# Designing a minibinder for a Parageobacillus Arm DNA-binding domain-containing protein

The target is an Arm DNA-binding domain-containing protein from Parageobacillus.

Target sequence: MAYFRKVKAKNKKGYTWSFTIDLGRDPETGKRKQITRRGFESKKDAENAAAQLLLEIEKGEYIQPKQITLKKFMIDWLENVAKQNVKPSTFAGYKGAVYKRIIPKFGHMKLEQIKPVMITKFIRSLMKDYLKNMLSIFTPF

Starting binder: MSKVLFLLFEFFLDFTQLLEFLEEVEDDEEEEDEREEMFEEIESKLSEILESENPETQEEHVEELRRIVRRMRRRFRRRRRRRR

A model of the two together, with the target as the first chain:
Amino acid sequence: MAYFRKVKAKNKKGYTWSFTIDLGRDPETGKRKQITRRGFESKKDAENAAAQLLLEIEKGEYIQPKQITLKKFMIDWLENVAKQNVKPSTFAGYKGAVYKRIIPKFGHMKLEQIKPVMITKFIRSLMKDYLKNMLSIFTPF
Amino acid sequence: MSKVLFLLFEFFLDFTQLLEFLEEVEDDEEEEDEREEMFEEIESKLSEILESENPETQEEHVEELRRIVRRMRRRFRRRRRRRR
Repeated sequence: MAYFRKVKAKNKKGYTWSFTIDLGRDPETGKRKQITRRGFESKKDAENAAAQLLLEIEKGEYIQPKQITLKKFMIDWLENVAKQNVKPSTFAGYKGAVYKRIIPKFGHMKLEQIKPVMITKFIRSLMKDYLKNMLSIFTPF
Repeated sequence: MSKVLFLLFEFFLDFTQLLEFLEEVEDDEEEEDEREEMFEEIESKLSEILESENPETQEEHVEELRRIVRRMRRRFRRRRRRRR
């Protein structure tokens, strides 16, 4: 059963819609299981999203996203996976790129907030910066 | 994290290293053309990833991106070794 309410927001209306789905209690932990999503501009948008999520839950397709940041994920991956599976020079390069490029741009974001278009745009920016640097090298002073 | 996102980050890391390596190499006209062809191929695959709604198809496109980088890395390493 989905529960809808208005939530104060910094938009033109001054509020957005949210829904909460109550899944009952987890028999292993005894804690109440709830899913809350916010930021819908209309009640209809919230209702549609809730209906879709309920269908996913019924099909067993819903996987609750972890609440970790990309920074924490990538640092853990570097130290526990990459370090053991690549040459030391490759690891140093990966670590450099993670700390100098990925973390400043995305590190504060939760994993669930990140979408493919953000990363493809980031890759395109990398290519653009490379081409700009190559033109600078070939420009004599 | 979805598999597509993780594969894209892995590609980004590998691609960054390739570009840093290429910045250290002086290229002739043939090698510049090959880099431009690589960038065009990558742009095409990035567009295909965004246009697809099927995760399996998106994963295939990202794996192809990784193959492009590996192929170019091997090619430039062989040429640099022959010049030295």

All structures and outcomes here are computed, and none has been checked by experiment.

## The M127 patch and the hydrophobic face

The first trial, I42Y, is expected to reduce affinity sharply. I42, on binder helix 2, rests against target M127, and tyrosine keeps that contact. However, binder L13, D14 and F15 lose packing against target V98, Y94 and L126, respectively, so the larger ring may disturb how helix 1 sits.

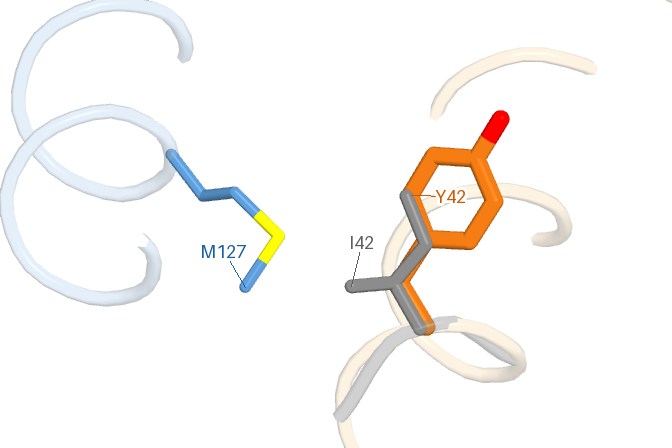
I42Y beside target M127, with the old binder laid onto the new pose, the old side chain gray, the new one orange and target residues blue. The close-ups each come from a single predicted structure, whose polar contacts are dashed; the discussion ignores those that don't recur across predictions.

With F6L/F9Y/F11Y, predicted affinity falls steeply. These helix 1 phenylalanines cover hydrophobic target surface: F6 lies on F73 and W77, F9 among L70, I102, F106 and I119, and F11 on I123. The variant cannot be placed reliably. Burying a hydroxyl at position 9 could be costly, but the three substitutions cannot be separated.

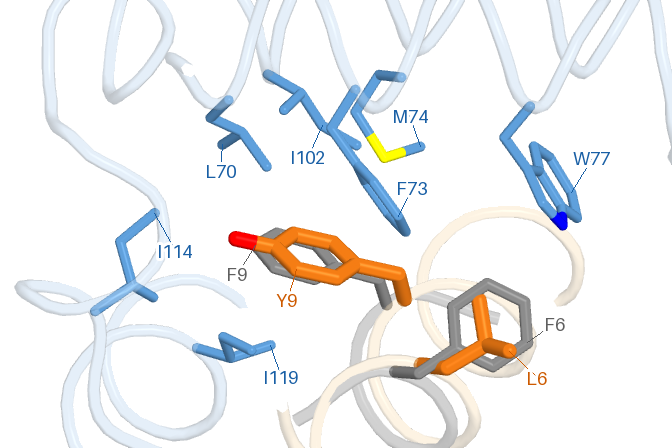
F9Y and F6L with target L70, F73, M74, W77, I102, I114 and I119.

## Around R124 and Y94

L22M/E43D/V62I is predicted to be neutral. Methionine takes over leucine's packing on target Y130, and aspartate preserves the salt bridge to target R124 while adding a hydrogen bond involving backbone. Position 62, on helix 3, stays clear of the target. The starting design remains the incumbent.

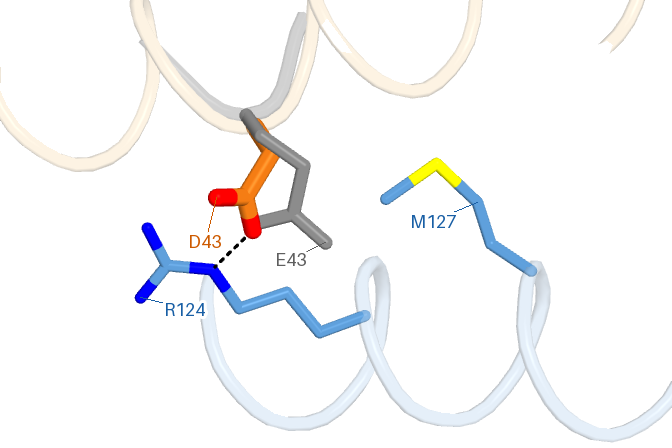
E43D with target R124 and M127.

E10D/Q17L/S47T also ranks about level. Leucine gives up Q17's hydrogen bond to the backbone of target T90 but still packs on G93 and Y94, suggesting that this bond is dispensable. Threonine retains serine's hydrogen bond to target R124, and position 10 merely shifts from grazing target W77 to grazing Y94.

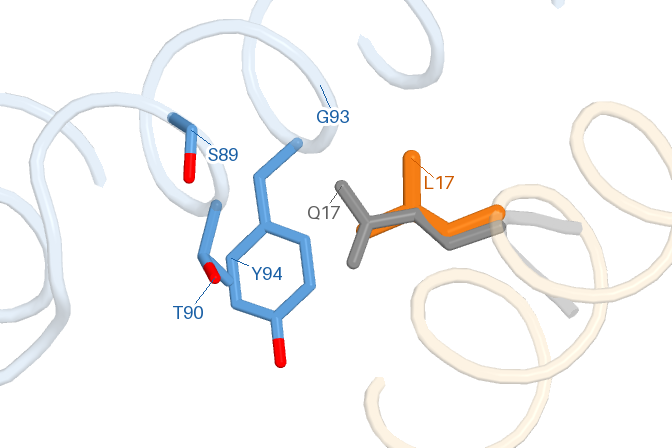
Q17L with target S89, T90, G93 and Y94.

For E10D/L22F/E43L, predicted affinity decreases greatly, and no dependable pose emerges. E10D was just tolerated in other company, which points toward the remaining two. Leucine cannot replace E43's salt bridge to target R124, and phenylalanine may crowd target Y130; either or both could be responsible.

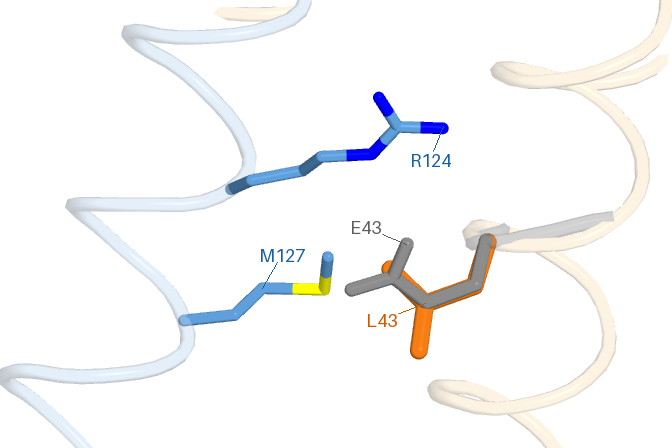
E43L near target R124 and M127, with the variant laid onto the earlier design's pose.

## The start of helix 1 and the P116 surface

L8P ranks far worse than the incumbent. L8 packs against target P116, I119 and T120, whereas the proline variant has no convincing placement. Proline lacks both leucine's reach and the backbone NH needed for helical hydrogen bonding, so it probably damages the contact and the helix together.

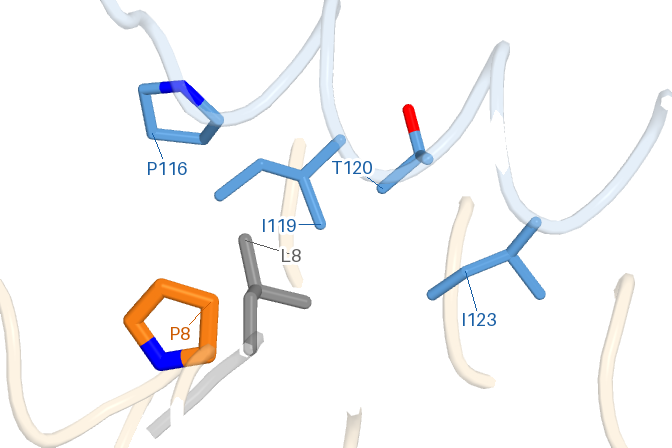
L8P with target P116, I119, T120 and I123.

At the same position, L8H is predicted to be strongly deleterious. Histidine still touches target P116 and I119 and even forms a hydrogen bond to T120, but binder L5 loses target I114 and K115, and binder F6 loses target F73. A polar ring seems a poor match for this largely hydrophobic site, even with a bonding partner available.

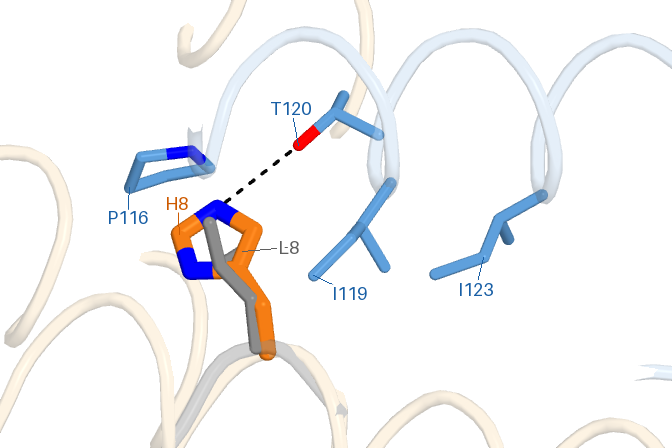
L8H with target P116, I119, T120 and I123.

L5S is expected to enhance affinity. L5 packs on target I114, K115 and P116, which serine only brushes. In exchange, binder V4 reaches target P116, while binder M1 gains packing on target L70 and a backbone-to-backbone hydrogen bond with L111. The smaller side chain probably lets the N-terminus settle closer. This variant becomes the incumbent.

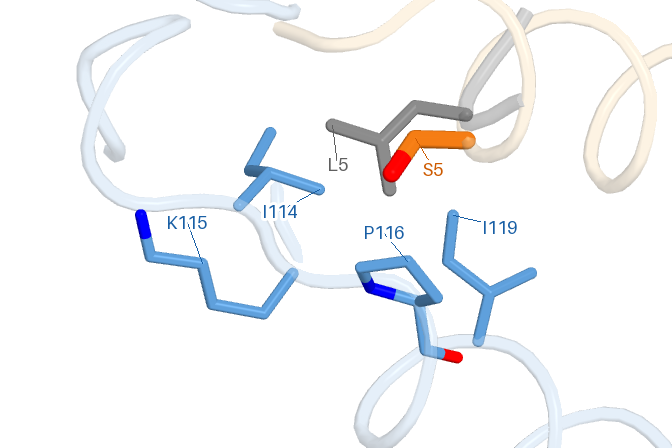
L5S with target I114, K115, P116 and I119.

## The W77 pocket and the helix 2 edge

Predicted affinity falls a long way with L13K. On helix 1, L13 occupies a pocket formed by target W77, Y94, A97, V98 and I102. Lysine keeps most of that packing but loses V98, and binder M1 comes away from target L70. The likely cost is a charge placed in nonpolar surroundings with no salt bridge to compensate.

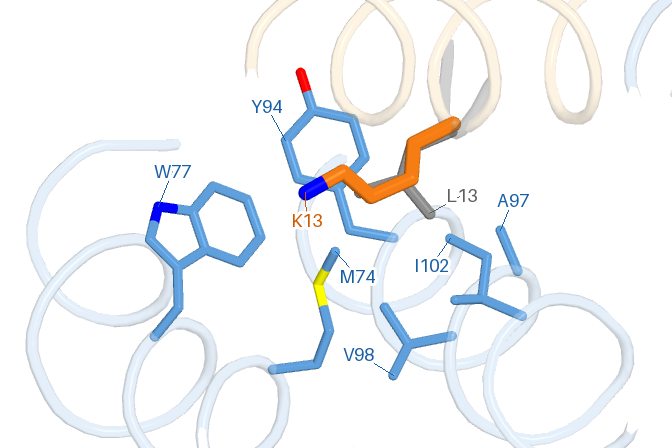
L13K with target M74, W77, Y94, A97, V98 and I102.

Tried alone, E43D leaves predicted affinity essentially unchanged. The shorter side chain gives up packing on target R124 but keeps the salt bridge, again with a hydrogen bond involving backbone. Either acid appears to serve here, and the incumbent keeps E43.

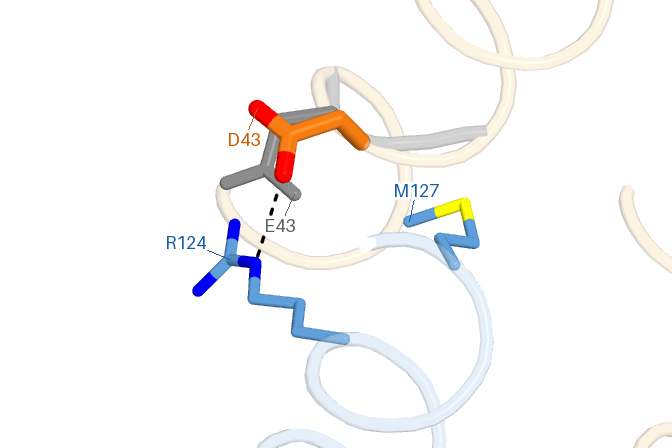
E43D beside target R124 and M127.

L13F/L22D/F39Y ranks much worse. Phenylalanine keeps all of L13's partners and adds target M74, yet along helix 1, L8 loses target T120, D14 loses packing on target Y94, and F15 loses target I123. The ring may be wedging the helix outward. However, D22 and Y39 also drop their predecessors' contacts with target Y130, so no single substitution can be blamed.

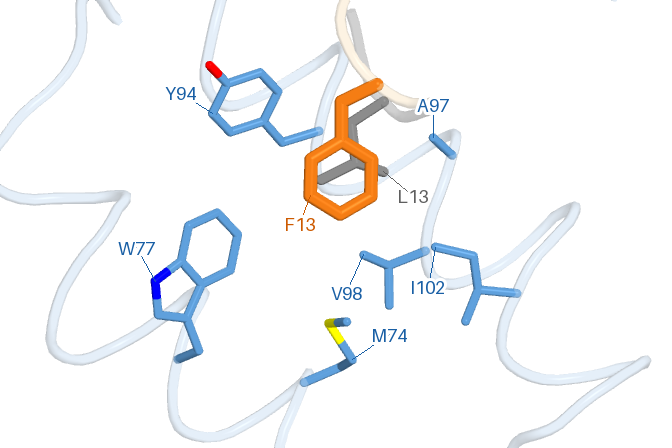
L13F with target M74, W77, Y94, A97, V98 and I102.

L50Q is predicted to be neutral. Glutamine keeps leucine's packing on target V117 and T120 and adds hydrogen bonds to T120 and R124. These bonds may do no more than repay the cost of taking polar groups out of water, and L50 stays.

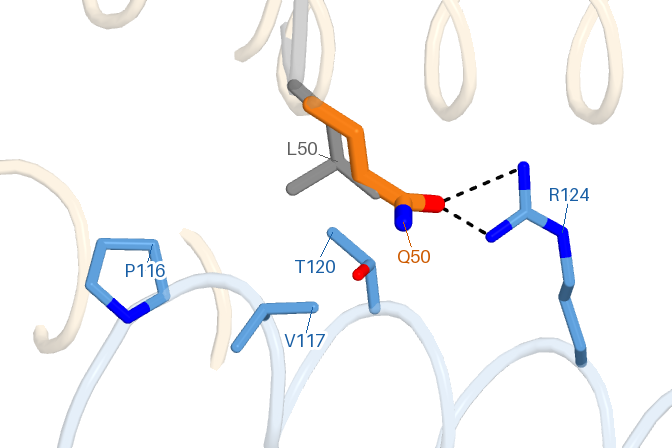
L50Q with target P116, V117, T120 and R124.

## The L70 pocket and the polar margins

With F9L, predicted affinity holds steady. Leucine no longer reaches target F106 or I114 but still packs on L70, I102 and I119, and binder M1 picks up target I114. Aromaticity is apparently not required in this pocket.

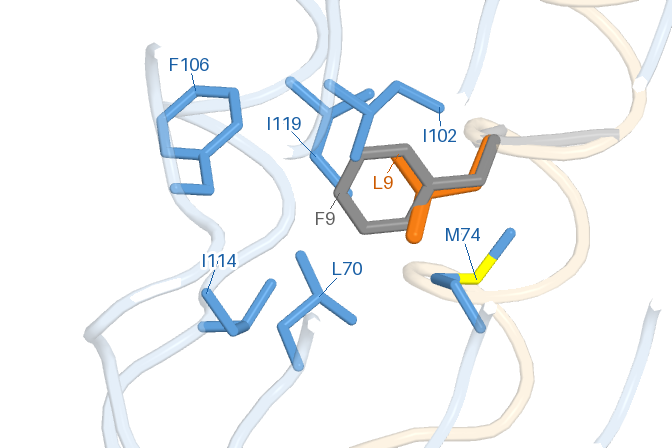
F9L with target L70, M74, I102, F106, I114 and I119.

M1F is expected to reduce affinity. Phenylalanine retains the N-terminal methionine's packing on target L70, F73 and L111 and adds I114, but the backbone hydrogen bond to L111 disappears. A flexible methionine may fill this space while leaving the backbone better placed than a rigid ring does.

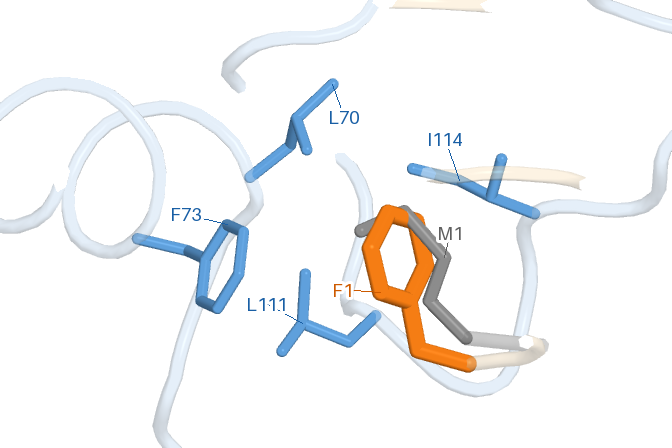
M1F with target L70, F73, L111 and I114.

Q17D/E23A/L50D ranks alongside the incumbent. D17 lets go of target T90 and G93, and A23 scarcely reaches target Y130. D50 exchanges leucine's packing for a hydrogen bond to target T120 and a salt bridge to R124, while binder S47 loses its own bond to that arginine. These positions look permissive, although gains and losses could be cancelling.

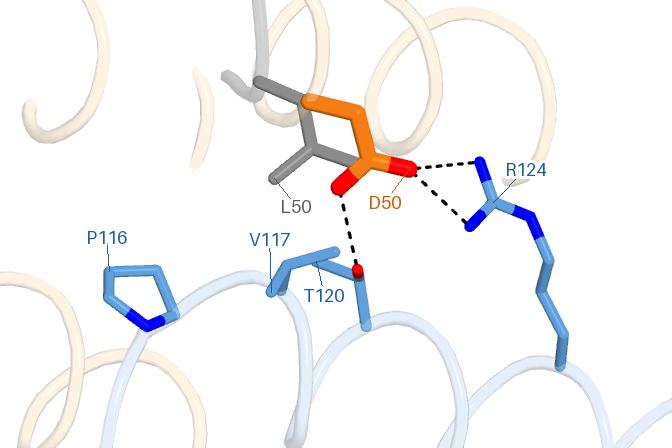
L50D with target P116, V117, T120 and R124.

D14N makes no appreciable difference to predicted affinity. Like aspartate, asparagine packs on target Y94 and hydrogen bonds to it, so the negative charge seems unnecessary. The incumbent keeps D14.

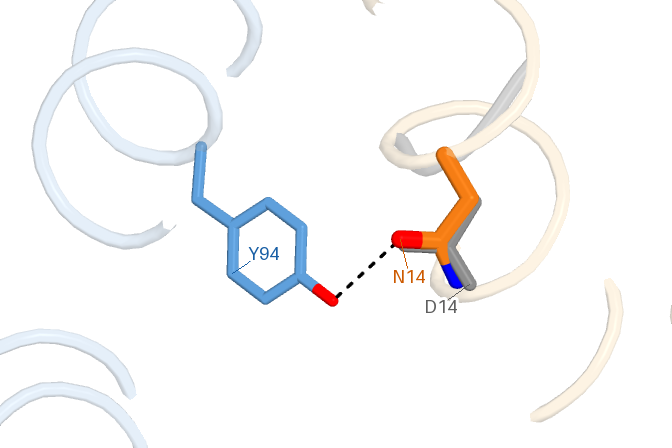
D14N with target Y94.

Predicted affinity decreases with F9A. Where phenylalanine contacts target L70, I102, F106, I114 and I119, alanine only grazes I119. Taken with F9L, this suggests that the pocket needs a reasonably large hydrophobic side chain, and that a methyl group leaves too much empty.

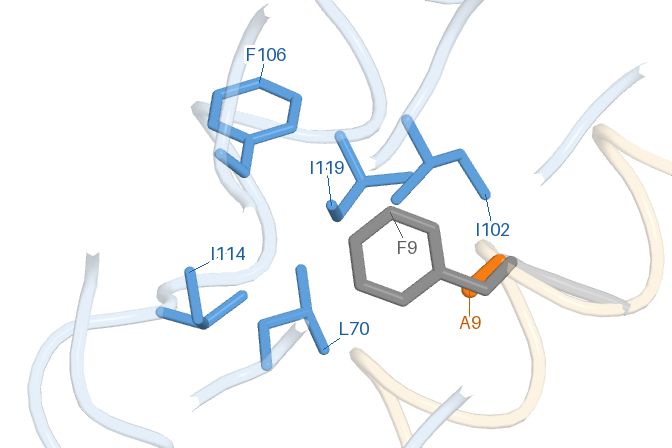
F9A with target L70, I102, F106, I114 and I119.

## The F73 and Y130 ends

S2H/F6W/E23R is predicted to be neutral overall. Tryptophan keeps F6's contacts with target F73 and W77 and adds M74. H2 has no steady contact, and R23 only skims target Y130 and N133. Binder M1 loses its backbone bond to target L111, and binder L13 loses target A97 and I102, which may offset the added packing.

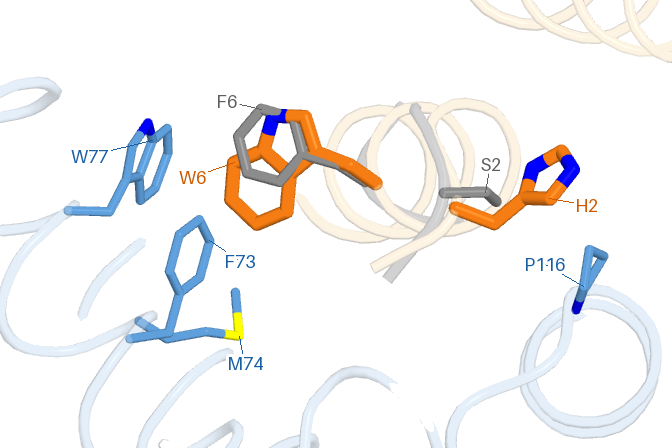
F6W and S2H with target F73, M74, W77 and P116.

With D27E/S47D/R84Q, predicted affinity rises. In the loop after helix 1, D27 has no steady contact, whereas the longer glutamate packs on target Y130 and M134 and hydrogen bonds to Y130. Binder R35 switches from hydrogen bonding to that tyrosine to packing on it. On helix 2, D47 replaces serine's hydrogen bond to target R124 with a salt bridge, while position 84 stays away from the target. E27 and D47 are both plausible contributors, but neither is tested alone. All three substitutions are carried forward.

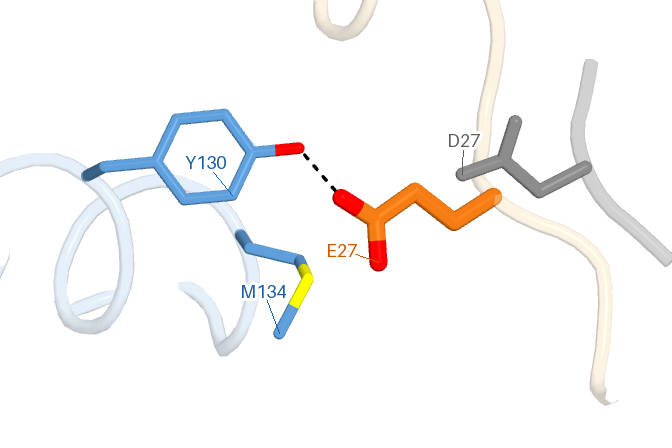
D27E with target Y130 and M134.

## The resulting design

The best design carries L5S/D27E/S47D/R84Q. It ranks far better than the starting binder, and its interface is predicted with confidence.

Final sequence: MSKVSFLLFEFFLDFTQLLEFLEEVEEDEEEEDEREEMFEEIESKLDEILESENPETQEEHVEELRRIVRRMRRRFRRRRRRRQ

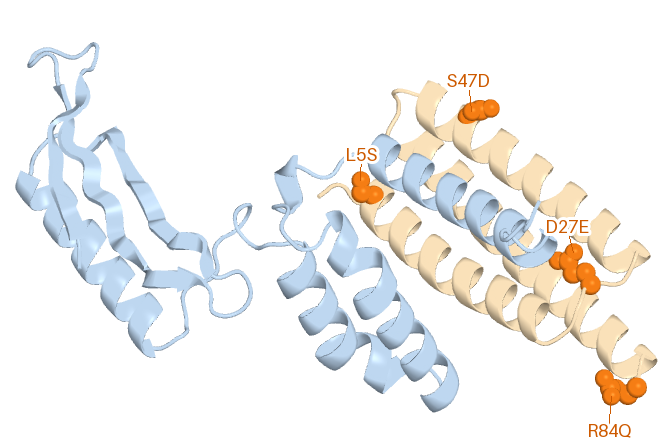
The whole final complex, with the target pale blue, the binder pale orange and side chains that differ from the start as orange spheres.

## What this target wants from a binder

The predictions favor a hydrophobic face on helix 1, with side chains matched to their pockets. Position 8 does best as leucine against target P116 and I119, position 9 takes phenylalanine or leucine near target L70 and I102, and position 13 favors leucine beside target W77. Binder F6, F11, F12, F15 and L19 complete that face in the model, although none is tested alone. At the N-terminus, the predictions favor methionine over phenylalanine at position 1 and a small serine over leucine at position 5, a combination that allows a backbone hydrogen bond to target L111.

On helix 2, isoleucine is preferred to tyrosine at position 42 against target M127, with binder F39 and L46 packing nearby. The favored design offers target R124 acids at positions 43 and 47, and reaches target Y130 with a glutamate at 27, though the evidence for 27 and 47 is joint. Positions 14, 17, 23 and 50 tolerate the alternatives tried without a predicted gain.

The predictions argue against proline or histidine at 8, alanine at 9, a positive charge at 13 and bulky rings at 1 or 42. An added contact or hydrogen bond is not enough to improve predicted affinity, particularly when the rest of the binder loses its fit.